# Minibinder variants against ribosomal protein uL23

The target is large ribosomal subunit protein uL23.

Target sequence: MEARDILKRPVITELSSEQMAEQKYTFEVDTRANKTEVKNAVETIFGVKVEKVNIMNYKGKKKRVGRYTGLTNKRRKAVVTLAEGEIELFEM

Starting binder: ESLKEIVEEFYEALKKLGKKFSKKQLRQILRMYINFIRYQSESKKEFKYYSSLLKKIYEEILSQ

Predicted complex (target, then binder):
């Protein structure tokens, strides 16, 4: 599973933005991703070293789409703590 | 999911929370989004387009 398939999007909230001062970054990740896959993906995408990963799982929400009703996909978030440094700006 | 949606989410987050962010936090958020879209972009042209939008949004929020 490639790094782009593991990290879906950054998550910015009041809490996650405050945690960035502590070198913690929050992402929505693939629901099947484990800590090692998330660590490797973040290190690959951002060129950083990861100290630890905390995983949080959220259940889906009820949703009606046309003629059927079901749960939206479960969500998995990861709070990634960097060992040293910050996510650097890469310009091309 | 799409790069357009990522940029829209960045804009909405900064509109909602931008006054609470320090200059350092805003720069860190911009860095994170630029690196993320760089990896997700399929071409250099696509990356330059969306990164320029992120930078314009960032500058707009700072100018408040």
């Amino acid at each position: 599973m490639e790094a782009r398939d593991i990290l879906k999007r950054p998550v910015i909230t009041e809490l996650s933005s405050e945690q960035m001062a502590e070198q913690k970054y929050t992402f929505e990740v693939d629901t099947r991703a484990n800590k090692t896959e998330v660590k490797n993906a973040v290190e690959t995408i951002f060129g950083v070293k990861v100290e630890k990963v905390n995983i949080m799982n959220y259940k889906g929400k009820k949703k009606r789409v046309g003629r059927y009703t079901g749960l939206t996909n479960k969500r998995r978030k990861a709070v990634v703590t960097l060992a040293e440094g910050e996510i650097e700006l890469f310009e091309m | 999911e799409s790069l357009k949606e990522i940029v829209e989410e960045f804009y909405e987050a900064l509109k909602k929370l931008g006054k609470k962010f320090s200059k350092k936090q805003l720069r860190q958020i911009l860095r994170m989004y630029i690196n993320f879209i760089r990896y997700q972009s399929e071409s250099k042209k696509e990356f330059k387009y969306y990164s320029s939008l992120l930078k314009k949004i960032y500058e707009e929020i700072l100018s408040q």

All structures and binding effects described here are computed predictions, not measurements.

## F36D

After F36D, the binder is predicted to hold the target more loosely than the current lead, the starting design, does. F36, in binder helix 2, lies against target L7, R9, P10 and F46. D36 instead touches target K8 and forms a salt bridge with R9, and the binder sits differently. The charge pair probably cannot make up for the lost nonpolar packing. The change is dropped.

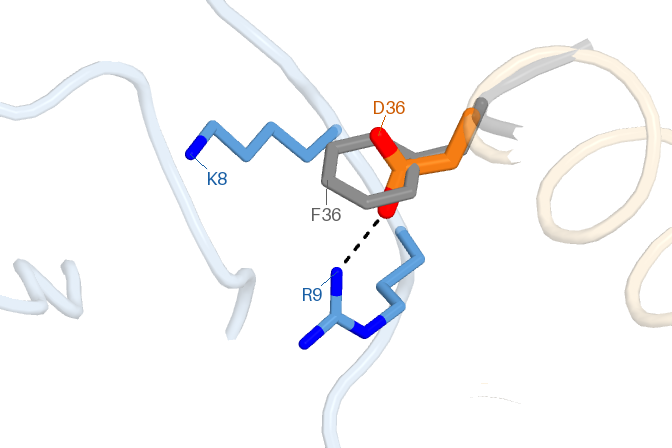
F36D near target K8 and R9, with the old binder overlaid on the new pose, the old side chain gray, the new one orange and target residues blue. These views use one predicted model apiece and draw its polar contacts as dashes; the text goes by what most predictions agree on, which may be fewer bonds.

## Y39V + Q40E + K48E

Y39V + Q40E + K48E on the binder: predicted binding is down against the current lead. In helix 2, V39 keeps the tyrosine's contacts with target R4 and I45 but loses A3 and T44. E40 gains a salt bridge with target R4, while position 48 in helix 3 stays off the interface. The new charge pair is evidently not enough, and the set is discarded.

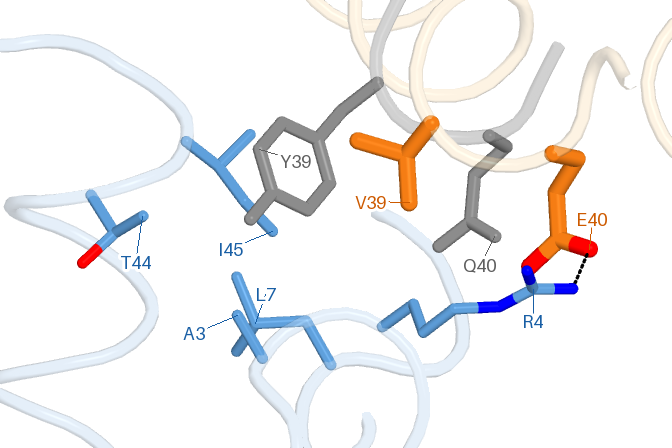
Y39V + Q40E beside target A3, R4, T44 and I45.

## R31K + F36W + Y39H

When introduced into this binder, R31K + F36W + Y39H severely impairs predicted binding. W36 trades target F46 for K8. H39 makes backbone hydrogen bonds with target R4 and I45 but loses A3 and T44, and K31 touches target E88 as well as L89. Tryptophan may be too bulky here, though no single change can be blamed. None is kept.

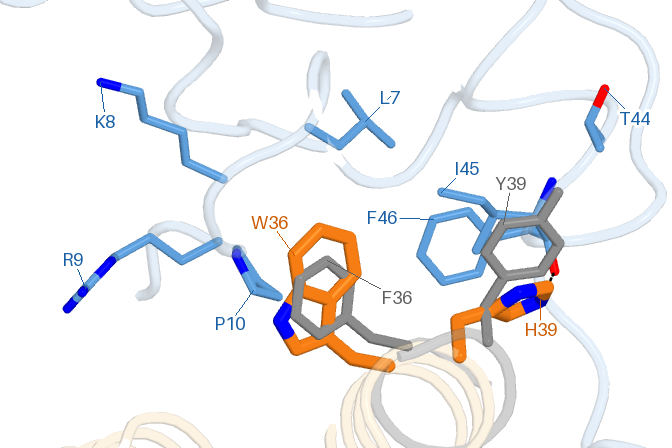
F36W + Y39H with target L7 to P10 and T44 to F46.

## E9Q + M32I + N35L + Y39I

After E9Q + M32I + N35L + Y39I, the modelled grip is looser than the current lead's. Neutral Q9, in helix 1, loses the salt bridge to target R9. I32 keeps target P10 and gains Y25 but leaves I12, F27 and F46. L35 stays on target F46 without asparagine's hydrogen bond to the E88 backbone, and I39 loses target A3 and T44. Any of these losses could contribute, and the variant is set aside.

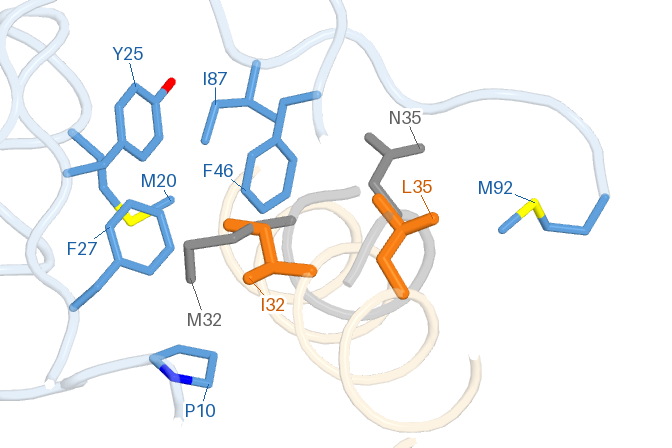
M32I + N35L among target P10, Y25, F27 and F46.

## E12I

E12I on the binder: computed binding is flat against the current lead. Neither side chain at this helix 1 position makes lasting contact with the target, which probably explains why removing the charge matters so little. The binder keeps E12.

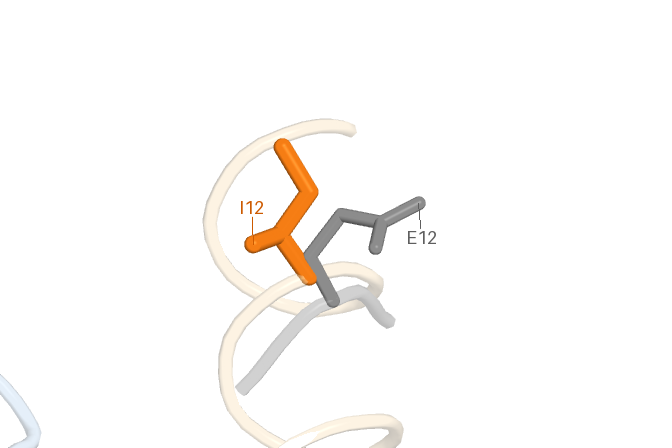
E12I, with no target residue near enough to show.

## R31K + F36L + R38A

Introducing R31K + F36L + R38A greatly weakens predicted binding. L36 gives up target L7 and picks up I45, A38 cannot reach target M92 as arginine does, and binder M32 slips off target I12. K31 adds a hydrogen bond to the target E88 backbone. Several packing losses may add up, but the contacts do not clearly explain so large a drop. The starting design remains the current lead.

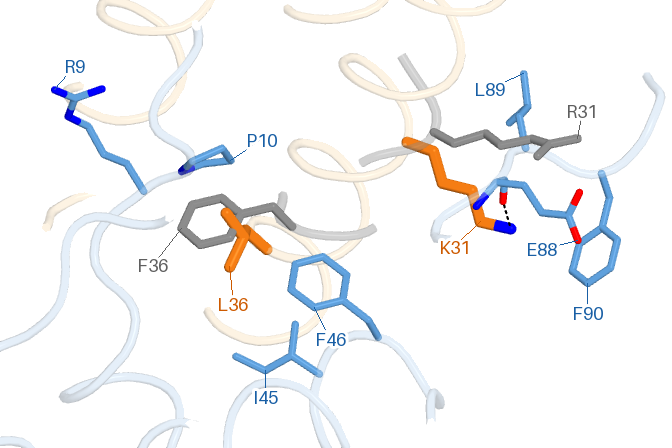
F36L + R31K near target P10, I45, F46, E88 and L89.

## E9D

After E9D, the binder is expected to hold the target more tightly than the current lead does. Aspartate keeps both the packing and the salt bridge with target R9. Elsewhere, binder Q28 gains target M20 and binder R31 leaves target L89. The shorter acid may form the same charge pair at less cost in flexibility, or subtly reseat the binder. E9D is carried forward.

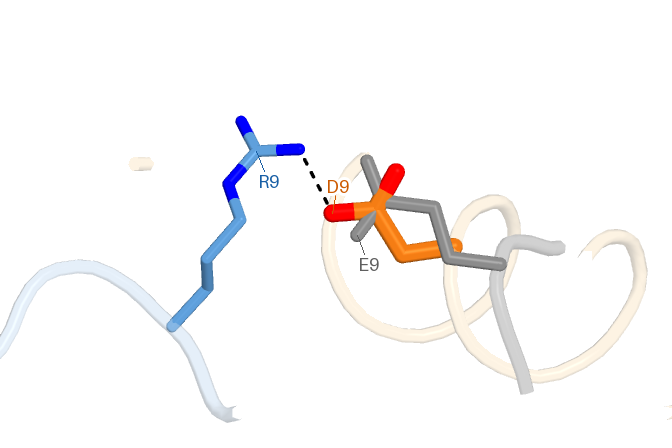
E9D beside target R9.

## E1P + N35L + F47Y

E1P + N35L + F47Y on the binder: predicted binding is up on the current lead. At the N terminus, P1 still rests on target K8 and R9, without glutamate's salt bridge. Position 47 in helix 3 has no lasting contact before or after. In the current lead, N35 only leans on target F46, so leucine plausibly offers that ring a better nonpolar partner at no cost in hydrogen bonds. Its effect is not isolated, and all three changes are kept.

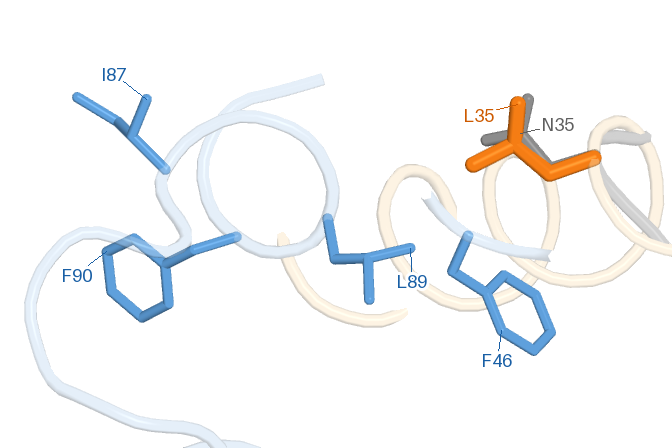
N35L with target F46, I87, L89 and F90.

## K20Y + M32I + Y39S + E42R

When introduced together, K20Y + M32I + Y39S + E42R improve modelled binding. I32 keeps target P10 and F46 and exchanges I12 and F27 for Y25 and F90, while binder K24 and Q28 gain target E91. Binder Q40 swaps packing on target R4 for a backbone hydrogen bond.

Other shifts look unfavorable: Y20 loses the salt bridge to target E14, S39 retains only target I45, and loop residue R42 brings a like charge near target R4. Closer engagement of the target's C-terminal end may outweigh these costs. This variant becomes the current lead.

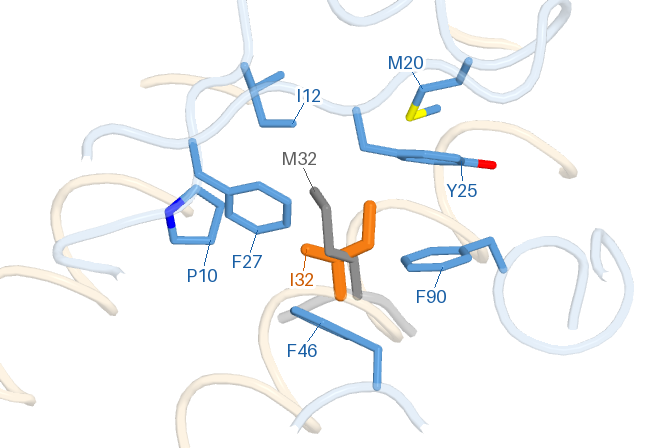
M32I among target P10, I12, Y25, F27, F46 and F90.

## I6V + A13P + L17I + R38A

After I6V + A13P + L17I + R38A, the predicted hold is far looser than the current lead's, and the binder cannot be placed reliably. In the current lead, helix 1 residues I6, A13 and L17 meet target R9, I12 and T13 respectively, while R38 only grazes target I45. Proline lacks the backbone NH that a helix needs, so disruption by P13 is a likely but unproven cause. The changes are dropped.

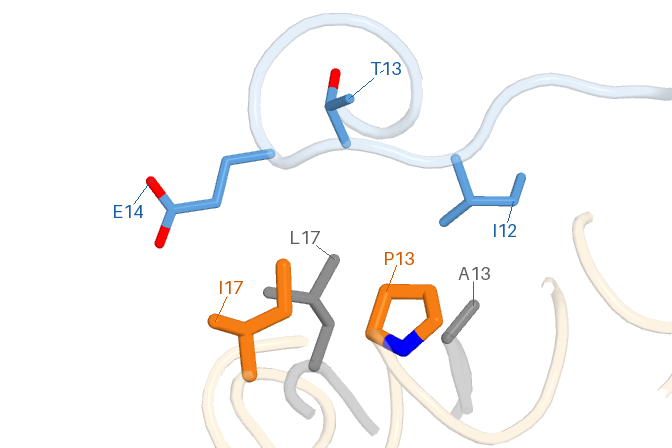
L17I + A13P near target I12, T13 and E14.

## A13I + Q25R + Q28E

A13I + Q25R + Q28E on the binder: expected binding is level with the current lead. I13 still touches target I12, and R25 preserves the hydrogen bond to the target S17 backbone and the contact with M20. E28 keeps the hydrogen bond to target Y25, but loses the one to the F90 backbone and puts an acid near E91. Most contacts survive, which fits the outcome. The current lead stays.

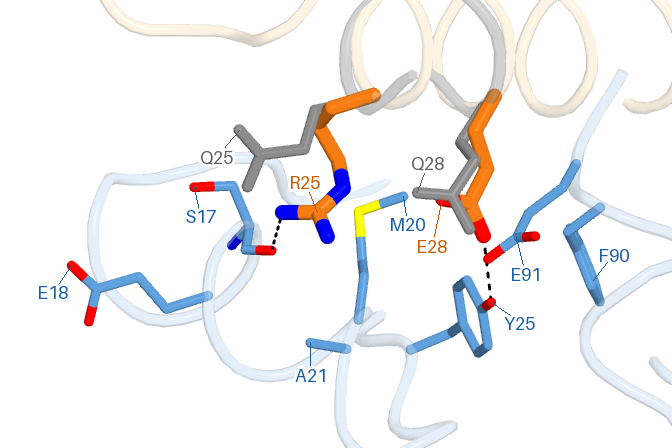
Q28E + Q25R with target S17, M20, Y25, F90 and E91.

## P1Q + I29M + Y33D + L35E

In this binder, P1Q + I29M + Y33D + L35E sharply impairs computed binding, leaving no trustworthy bound arrangement. Beforehand, P1 touches target K8 and R9, I29 covers target I12 and M20, Y33 covers target P10 and I12, and L35 meets target F46. Two acids facing this nonpolar surface would be costly to strip of water, which probably accounts for much of the loss. Nothing is carried forward.

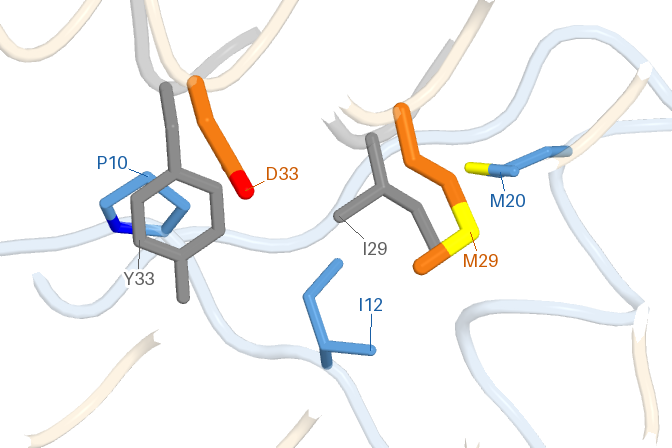
I29M + Y33D overlaid on the earlier design's pose, by target P10, I12 and M20.

## F36V

After F36V, the binder is predicted to hold on about as tightly as the current lead. Valine keeps target P10 but loses L7, K8 and R9. Binder E5 gains a salt bridge to target R9, and binder Q40 a hydrogen bond to the target L7 backbone, perhaps compensating. The ring appears dispensable in this background, though F36 is retained.

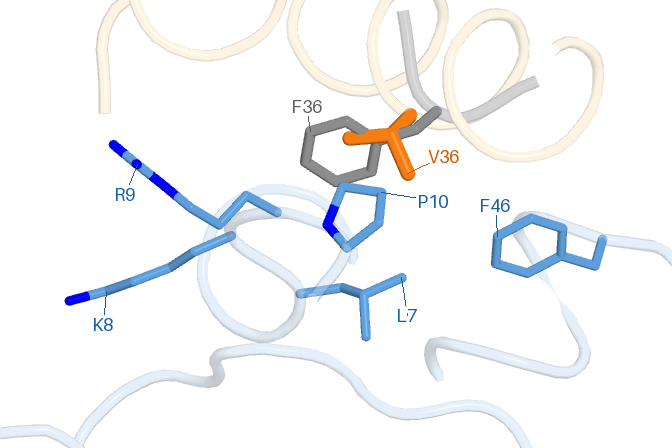
F36V beside target L7, K8, R9, P10 and F46.

## I32M

I32M on the binder: modelled binding is essentially unchanged from the current lead. Methionine regains target I12 and F27 and loses Y25, keeping P10, F46 and F90. Either hydrophobic side chain seems to fill this site, suggesting that M32I alone does not explain the earlier gain. The binder keeps I32.

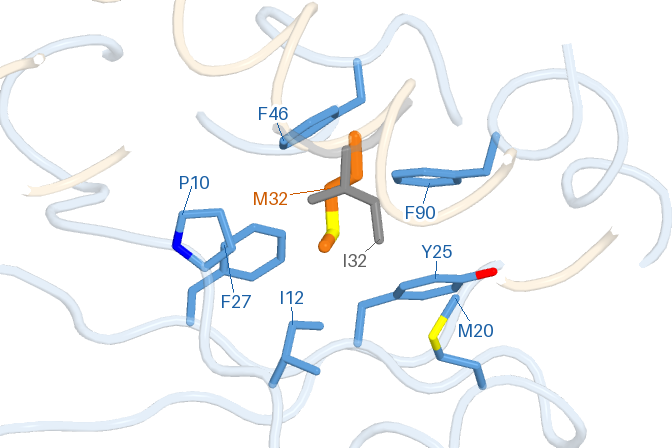
I32M among target P10, I12, Y25, F27, F46 and F90.

## K16R

When introduced into this binder, K16R has no appreciable effect on predicted binding. The helix 1 lysine makes no persistent contact, and arginine only brushes target I12. A swap that preserves charge at the rim would be expected to do little, and it is not adopted.

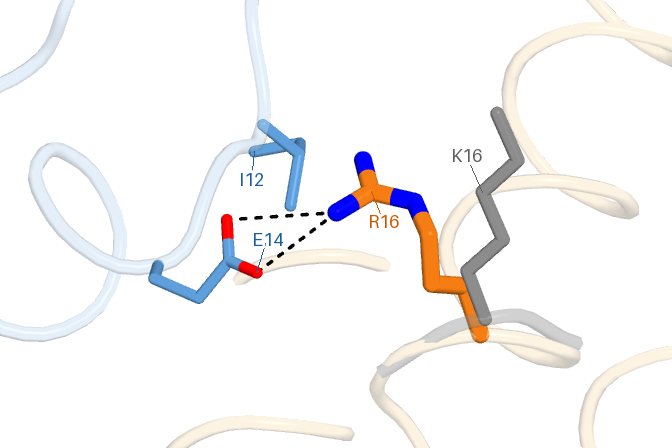
K16R near target I12 and E14.

## Y20R + R31K + R42D

After Y20R + R31K + R42D, the computed hold roughly matches the current lead's. R20 forms a salt bridge with target E14, and D42 turns the like-charge approach to target R4 into another. K31 keeps target M92 and adds hydrogen bonds to the F90 and E91 backbones. The contacts look better than the outcome, perhaps because water competes for polar groups at the edge. The set is not kept.

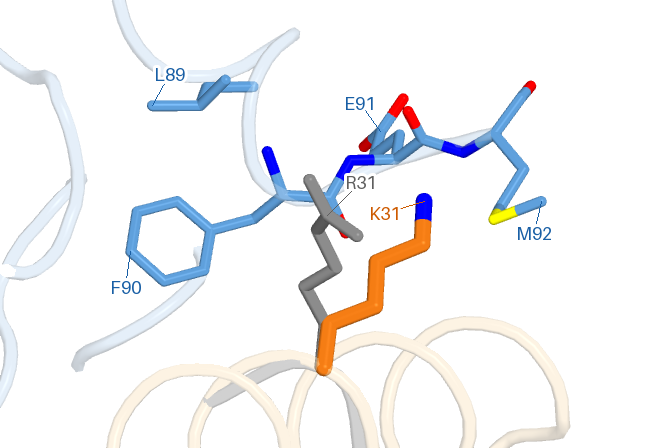
R31K beside target L89, F90, E91 and M92.

## Final design

The best design overall carries E1P + E9D + K20Y + M32I + N35L + Y39S + E42R + F47Y. It is predicted to bind far better than the starting binder, with a confidently modelled interface.

Final sequence: PSLKEIVEDFYEALKKLGKYFSKKQLRQILRIYILFIRSQSRSKKEYKYYSSLLKKIYEEILSQ

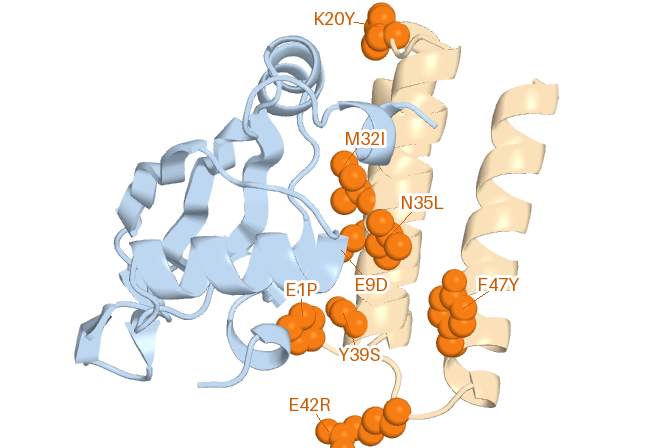
The final complex, with the target pale blue, the binder pale orange and side chains that differ from the start as orange spheres.

## What uL23 wants from a binder

The predictions favor a hydrophobic face on binder helix 2, with positions 29, 32, 33, 35 and 36 covering target P10, I12, M20, Y25, F46 and F90. In the final background, position 32 accepts isoleucine or methionine, and position 36 phenylalanine or valine. Alongside, binder positions 25 and 28 supply hydrogen bonds to target S17 and Y25.

On helix 1, they favor an acid at position 9 facing target R9, with aspartate preferred to glutamate, the only gain traced to a single change. Nonpolar side chains at 6, 13 and 17 continue that edge.

The predictions argue against aspartate at 36. Less directly, since these come from combined changes, they also disfavor acids at 33 and 35, tryptophan at 36 and proline within helix 1. Extra salt bridges to target R4 and E14 bring no evident predicted gain, so covering the nonpolar patch comes first.